Q: The target is an acyl carrier protein from Psychroflexus: MKDKLIEEFKDILELEDETIEAESNFRDYDDWDSIAALSVMAYLDSEFNFSIKAEDFKQINTINQLVALMNKNA

The starting binder is an antibody Fv: VH: QVQLVESGGGVVQPGRSLRLSCAASGFTFTPNADHWVRQTTGKGLEWVAIIAGNPSPNYYADSVKGRLTISRDNSKNTLYLQMNSLRVEDTALYYCARDEEIDGRSRLAVVIWGQGTMVTVSS VL: DIQMTQSPSTLSASVGDRVTITCRASQSVKSSVAWYQQKPGKAPNLLIYKASNLQSGVPSRFSGSGSGTEFTLTISSLQPDDFATYYCQQRYDGITFGQGTRVEIK

Backbone model:
């Protein structure tokens, strides 16, 4: 789960030769925007069958927080 | 070559409902992120909602949450806006619009716009 | 929602003038700003995305700059086709347009 999310966030944030730390605030990256948020929400649904509402996703700032939320609701 | 055509506008009283449709046509059938945007003389352009292609998560402007619902039917290449509990301030020309796709994702900005459909809410 | 405030609301200019329109965000939107041009009776057209990137087919006299909370659209030498209304848009958190700037012939 975490490794797949890291790879998807790298793709969405266009991080070719670098990685994103699971504790880093992904909203601080230059390529983060409202469409990136929408893309992450779609990926969670398609890859993990996890549907998240936009207002709940606004509370999530790191990949580790996202993993914890998904594991709590599994 | 891609075209967006809105329909379903009209004149209604406050508290009533309308459903707007946006038909997409052209050679591009890849699901894109799509928007509803409305416009008035007094406020100019106001973003209403966005929906992803497939799967279709969405989100809304604060001013319309709980009253307006964006949806899509990918088999018909059609975008919808269900408008409930309409208010006078919802009076506007409603555009559908499409973000430009990059690698199956919409990341640039709104590139394709429809002509708009007029919604008038008055007592 | 993040507020986007454009200035001026209306600008009178002559062909050949350098025109500058500004947009201020109520909080940082990084570089997630687009600029649109709209002529009467027409849908908006994209000019600039991500603050400074010129959309394909847009004349090079258009340029955008800024980051954080302050953004500028510049037309280096105004042409007759450029008399229109211009909108900034942020897409960092939600999506919000500025109120528009109308560029009129002097």
């Amino acid at each position: 789960m975490k490794d797949k999310l890291i790879e998807e966030f790298k793709d969405i944030l266009e991080l070719e030769d670098e990685t994103i730390e699971a504790e880093s605030n992904f909203r601080d990256y230059d390529d983060w925007d409202s469409i990136a948020a929408l893309s992450v929400m779609a990926y969670l649904d398609s890859e993990f069958n996890f549907s998240i509402k936009a207002e709940d996703f606004k509370q999530i700032n790191t990949i580790n927080q996202l993993v914890a939320l998904m594991n709590k609701n599994a | 070559q891609v075209q967006l055509v809105e329909s379903g506008g009209g004149v209604v009283q406050p508290g009533r409902s309308l459903r707007l449709s946006c038909a997409a046509s052209g050679f591009t059938f890849t699901p894109n992120a799509d928007h509803w945007v409305r416009q008035t003389t007094g406020k100019g352009l106001e973003w209403v909602a966005i929906i992803a292609g497939n799967p279709s998560p969405n989100y809304y402007a604060d001013s319309v949450k709980g009253r307006l619902t964006i949806s899509r039917d990918n088999s018909k290449n059609t975008l919808y806006l269900q408008m409930n509990s309409l208010r006078v301030e919802d009076t506007a020309l409603y555009y559908c619009a499409r973000d430009e796709e990059i690698d199956g994702r919409s990341r640039l900005a709104v590139v394709i716009w429809g002509q708009g459909t007029m919604v008038t809410v008055s007592s | 929602d993040i507020q986007m405030t454009q200035s001026p609301s209306t600008l009178s200019a002559s062909v050949g003038d350098r025109v500058t329109i500004t947009c201020r965000a109520s909080q940082s939107v990084k570089s997630s700003v687009a600029w649109y041009q709209q002529k009467p009776g027409k849908a908006p057209n994209l000019l600039i995305y991500k603050a400074s990137n010129l959309q394909s087919g847009v004349p090079s006299r258009f340029s955008g700059s800024g980051s954080g909370t302050e953004f500028t659209l510049t037309i280096s030498s105004l042409q007759p086709d450029d008399f229109a209304t211009y909108y900034c848009q942020q897409r960092y958190d939600g999506i919000t347009f500025g109120q528009g700037t109308r560029v009129e012939i002097k």

Where do they meet?

A: The binder's H2, H3 and L3 loops cover a largely helical patch around Ser34, Ile35 and Leu38, bordered by acidic residues. H: and L: mark the binder's heavy and light chains, each numbered sequentially; unprefixed residues are the target's. All structures and outcomes here are computed, so experiments might show something different.

Q: What happens with H:proline 55 to alanine plus L:arginine 91 to glutamate?

A: H:Pro55 in H2 rests against Ala42, Asp45 and Ser46; L:Arg91 in L3 touches Ile35 and hydrogen-bonds to Ser34 through its backbone. The design ranks far worse than the start, our baseline. Of those contacts only the Ser34 bonds survive, and L:Lys50 loses its salt bridge to Asp31. Glutamate may suit this acidic neighborhood poorly, though neither swap is isolated.

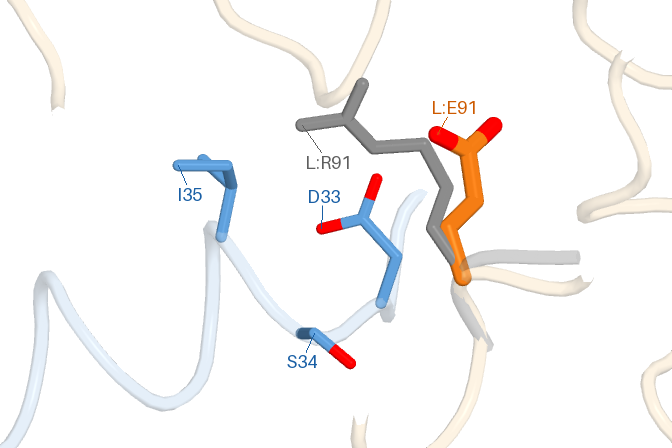
L:arginine 91 to glutamate beside Asp33, Ser34 and Ile35, with the old side chain gray, the new orange and target residues blue. In every panel, a dashed line is a polar contact in that particular model; the description keeps to bonds found in a majority of the models.

Q: And H:isoleucine 50 to histidine with H:tyrosine 59 to leucine?

A: Both H2 residues contact Leu38; H:Tyr59 also touches Ala54 and hydrogen-bonds to Ser34. The pair is predicted to be strongly deleterious. No reliable pose emerges, so disrupted packing around Leu38 is only a guess.

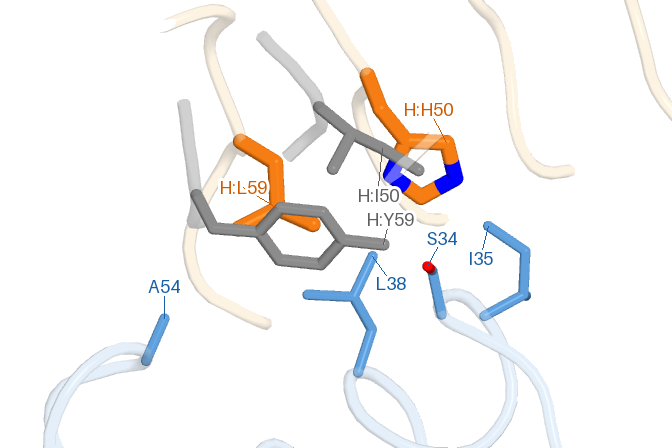
H:isoleucine 50 to histidine and H:tyrosine 59 to leucine near Ser34, Leu38 and Ala54.

Q: What about H:asparagine 58 to isoleucine with L:arginine 91 to asparagine?

A: H:Asn58 grazes Leu38, Met41 and Ala54, while L:Arg91 meets Ser34 and Ile35. This ranks much worse. The pose shifts, position 91 leaves Ile35, and H2 loses several contacts, which may explain the drop.

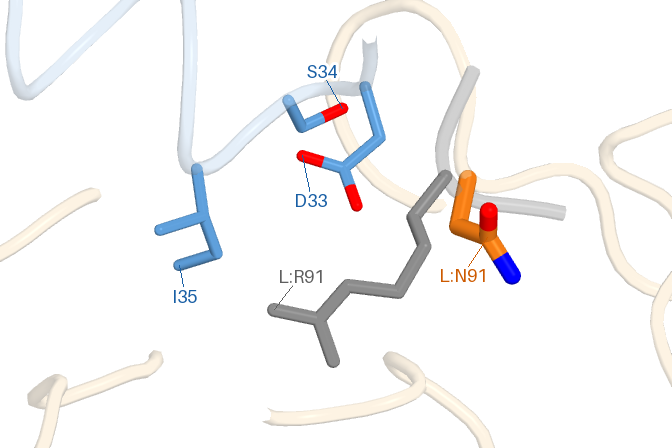
L:arginine 91 to asparagine beside Asp33, Ser34 and Ile35.

Q: H:proline 55 to phenylalanine, alone?

A: Replacing the proline against Ala42, Asp45 and Ser46 is predicted to be highly deleterious. Phenylalanine reaches only Asp45, and H:Pro57 comes off Leu38 and Ala42. Proline's rigidity may help shape this loop.

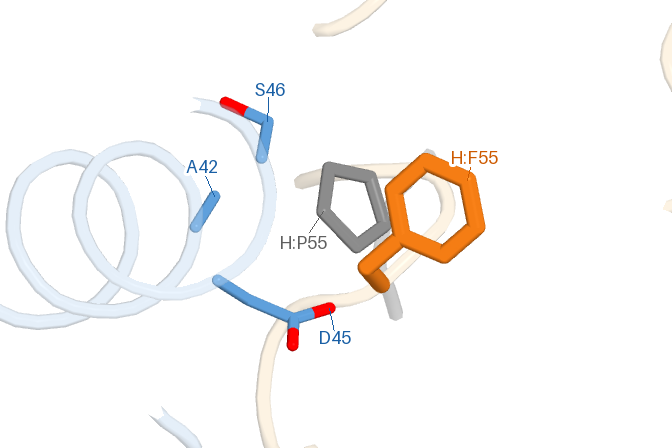
H:proline 55 to phenylalanine beside Ala42, Asp45 and Ser46.

Q: How do L:arginine 91 to glutamine and L:glycine 94 to leucine fare?

A: Both original backbones bond to Ser34, and the arginine touches Ile35. The design ranks worse. Those bonds persist, but the Ile35 contact and the bond from L:Asp93 to Ser34 disappear, suggesting a poorer L3 fit.

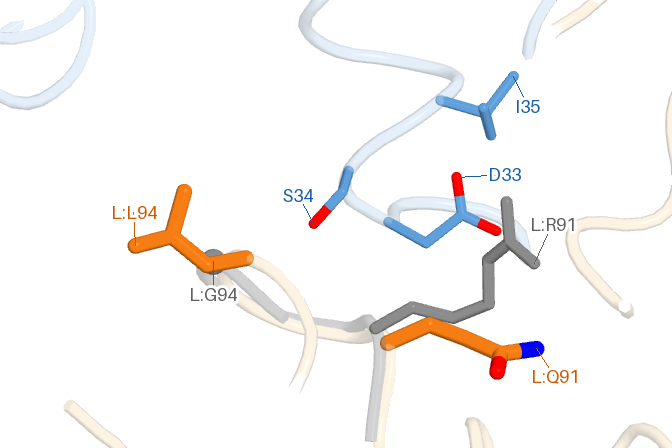
L:arginine 91 to glutamine and L:glycine 94 to leucine near Ser34 and Ile35.

Q: What about H:arginine 107 to leucine?

A: This H3 arginine hydrogen-bonds to the backbones of Ile12 and Asp31. The swap is predicted to be neutral and is not kept. Leucine leans on Ile35, perhaps offsetting the lost bonds with hydrophobic contact.

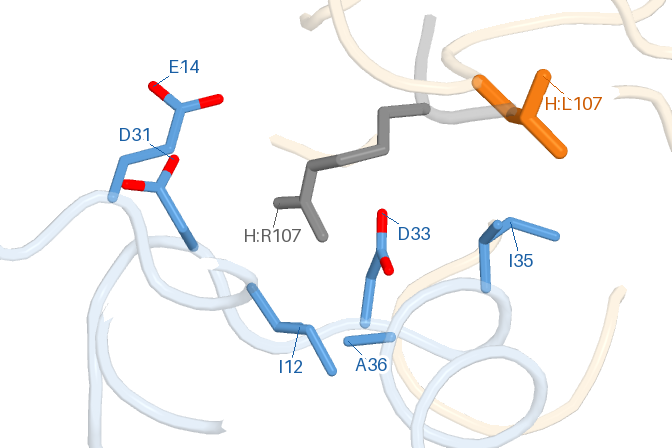
H:arginine 107 to leucine among Ile12, Asp31, Asp33 and Ile35.

Q: And H:isoleucine 50 to arginine with L:tyrosine 92 to leucine?

A: H:Ile50 contacts Leu38; L:Tyr92 lies against Trp32 and bonds to Arg27 and Ser34. The result ranks far worse. Its pose is too uncertain to read, though a charge beside hydrophobic Leu38 could be costly.

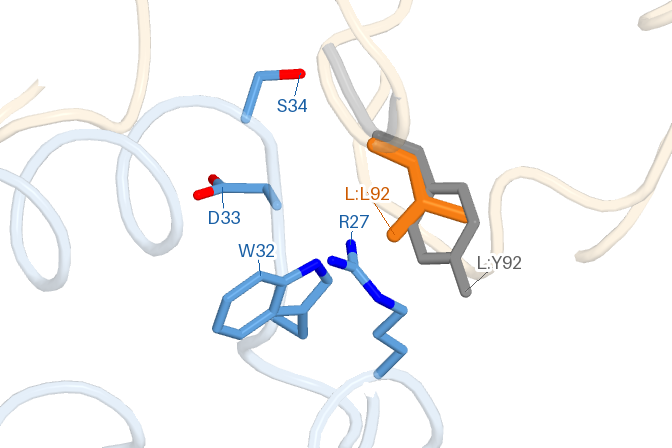
L:tyrosine 92 to leucine, overlaid on the earlier pose, near Arg27, Trp32 and Ser34.

Q: What do H:proline 57 to alanine and H:aspartate 99 to glutamate do?

A: H:Pro57 sits on Leu38, Met41 and Ala42; H:Asp99 in H3 just brushes Ile35. This design ranks better and becomes the baseline. Alanine keeps Met41 and Ala42, and glutamate still only brushes Ile35. H:Ser56 gains contact with Asp45 and L:Lys30 with Arg27, while H:Pro55 loses its packing. H2 may settle differently, but the contacts leave the gain unexplained.

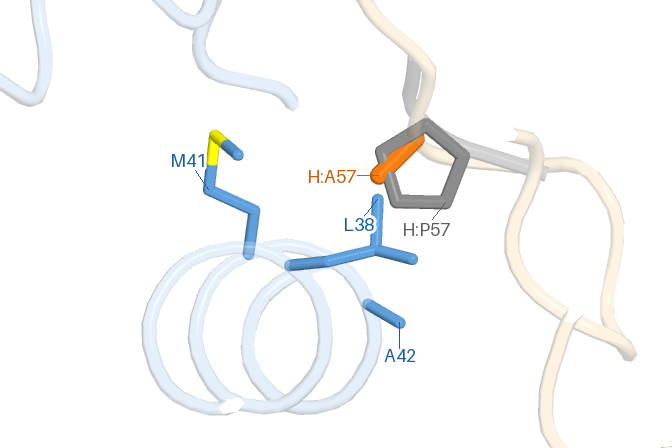
H:proline 57 to alanine beside Leu38, Met41 and Ala42.

Q: How about H:asparagine 54 to threonine?

A: The asparagine, in H2, hydrogen-bonds to the Ala42 backbone. The swap is predicted to be beneficial and carries forward. Threonine nestles against Ala42 and Asp45, while H:Ser56 stops packing there. Its short, branched side chain probably fits the helix surface more closely.

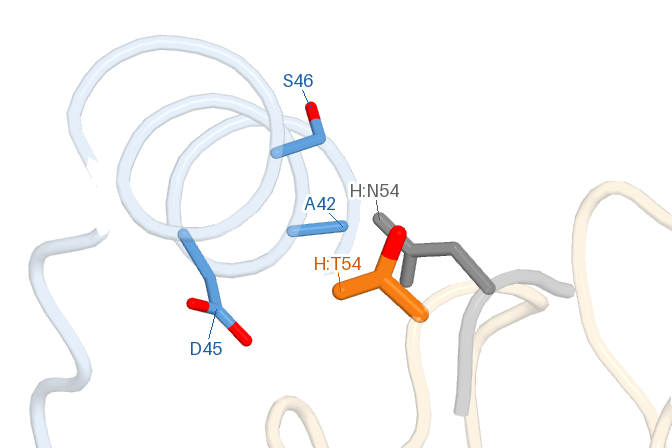
H:asparagine 54 to threonine beside Ala42, Asp45 and Ser46.

Q: And H:alanine 52 to tyrosine with H:serine 106 to histidine?

A: H:Ala52 touches Leu38, and the H:Ser106 backbone bonds to Glu14. Together the swaps rank worse. Tyrosine adds Ser39 and Ala42, and histidine engages Asp11 instead of Glu14, but H:Tyr59 loses its bond to the Ser34 backbone. The added bulk may disturb the central fit.

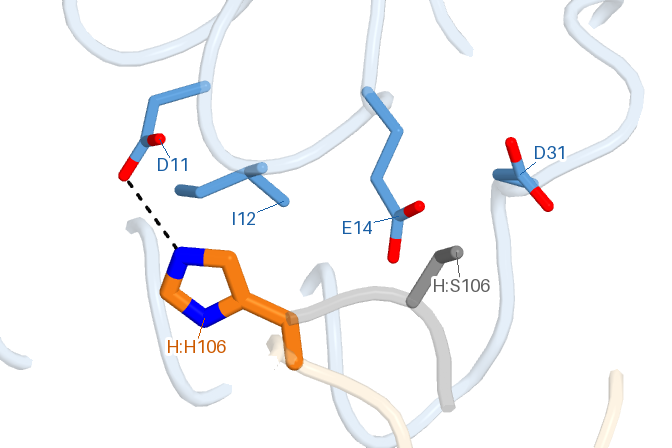
H:serine 106 to histidine near Asp11 and Glu14.

Q: What comes of H:aspartate 34 to methionine plus L:isoleucine 95 to phenylalanine?

A: H:Asp34 in H1 has no lasting target contact, and L:Ile95 scarcely reaches Ser34. The pair ranks better, so both join the baseline. Phenylalanine covers Ser34 and Ile35, H:Tyr59 gains Met41, and methionine still lacks a stable contact. The ring plausibly fills a gap, though removing a negative charge could also help against this acidic target.

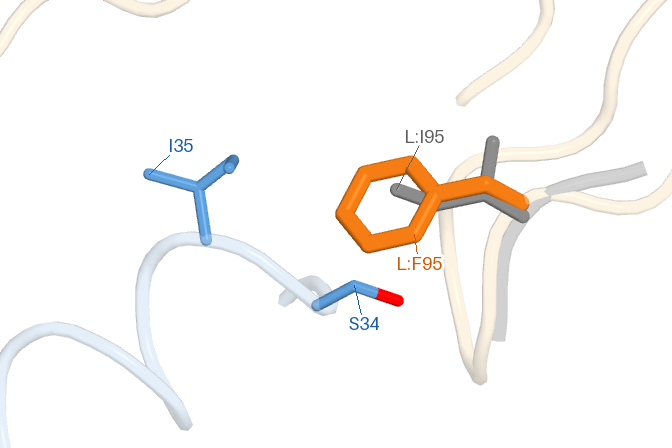
L:isoleucine 95 to phenylalanine beside Ser34 and Ile35.

Q: H:arginine 105 to valine with L:glycine 94 to serine?

A: H:Arg105 now rests on Asp11, and the L:Gly94 backbone bonds to Ser34. The ranking hardly moves, so the baseline stays. Valine only grazes Glu14 and serine keeps the backbone bond, suggesting the Asp11 contact is dispensable.

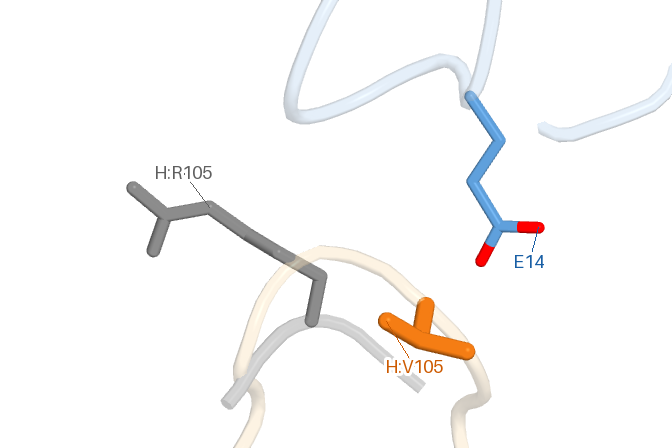
H:arginine 105 to valine near Glu14, with the old binder overlaid on the new pose.

Q: What about L:tyrosine 92 to phenylalanine?

A: The tyrosine lies against Trp32, its backbone bonded to Ser34. The swap is predicted to be neutral and is dropped. Phenylalanine preserves these contacts, so the hydroxyl seems unnecessary.

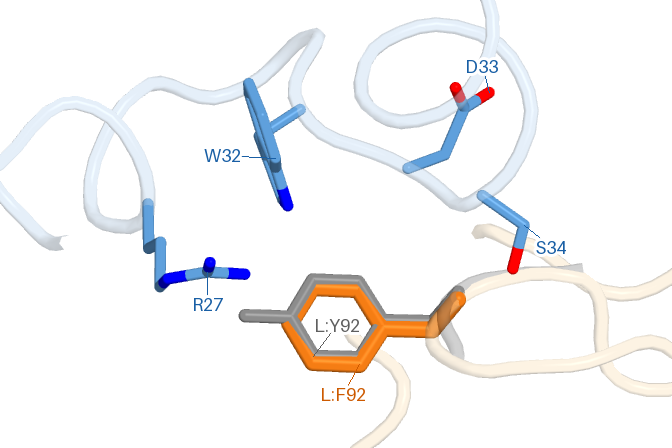
L:tyrosine 92 to phenylalanine near Arg27, Trp32 and Ser34.

Q: And L:aspartate 93 to glycine?

A: The aspartate forms a salt bridge with Lys58 and a backbone bond with Ser34. This design ranks about level, leaving the baseline unchanged. Only the bridge is lost, so it probably contributes little.

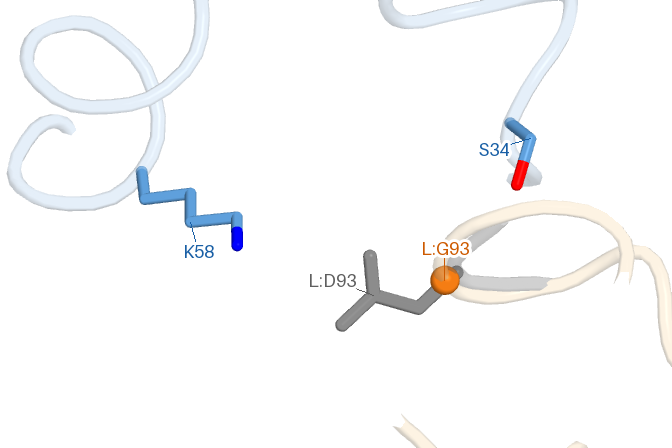
L:aspartate 93 to glycine near Ser34 and Lys58.

Q: How do L:tyrosine 92 to histidine and L:glycine 94 to glutamate fare?

A: Both original backbones hold Ser34, with the tyrosine against Trp32. The prediction is neutral, and neither swap is kept. Histidine trades packing for a bond to the Trp32 backbone, and H:Tyr59 loses Met41. The Ser34 bonds remain, which may explain the tolerance.

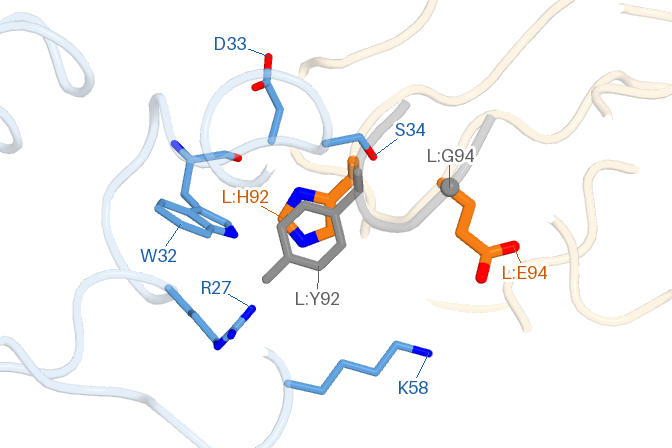
L:tyrosine 92 to histidine and L:glycine 94 to glutamate near Trp32, Ser34 and Lys58.

Q: Which design is best overall?

A: The one carrying H:Met34, H:Thr54, H:Ala57, H:Glu99 and L:Phe95 ranks far better than the start, with a confidently predicted interface: VH: QVQLVESGGGVVQPGRSLRLSCAASGFTFTPNAMHWVRQTTGKGLEWVAIIAGTPSANYYADSVKGRLTISRDNSKNTLYLQMNSLRVEDTALYYCAREEEIDGRSRLAVVIWGQGTMVTVSS VL: DIQMTQSPSTLSASVGDRVTITCRASQSVKSSVAWYQQKPGKAPNLLIYKASNLQSGVPSRFSGSGSGTEFTLTISSLQPDDFATYYCQQRYDGFTFGQGTRVEIK

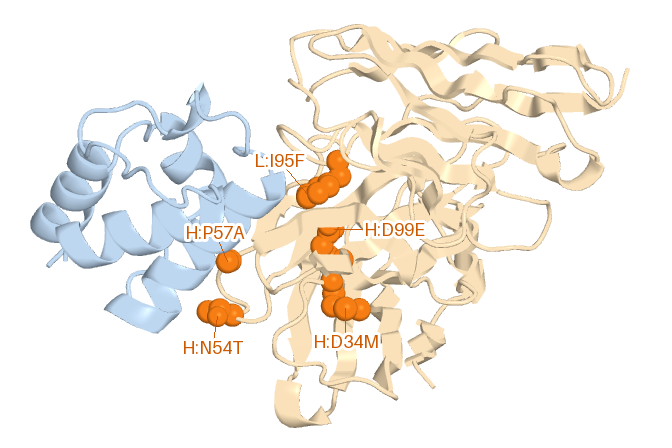
The final complex, target pale blue and binder pale orange, with changed side chains as orange spheres.

Q: What does this target want from a binder?

A: The predictions favor an L3 backbone that hydrogen-bonds to Ser34 from L:Arg91 through L:Gly94, with aromatic L:Phe95 over Ile35. In H2, they favor hydrophobic H:Ile50, small H:Ala52 and aromatic H:Tyr59 around Leu38, and compact H:Thr54 and H:Ala57 against Ala42. Among the gains, only the threonine's is isolated.

The models tolerate some variation at L:Tyr92, L:Asp93, L:Gly94, H:Arg105 and H:Arg107. They argue against replacing H:Pro55 and, on evidence from paired swaps only, against replacing L:Arg91 or putting polar or bulkier residues beside Leu38.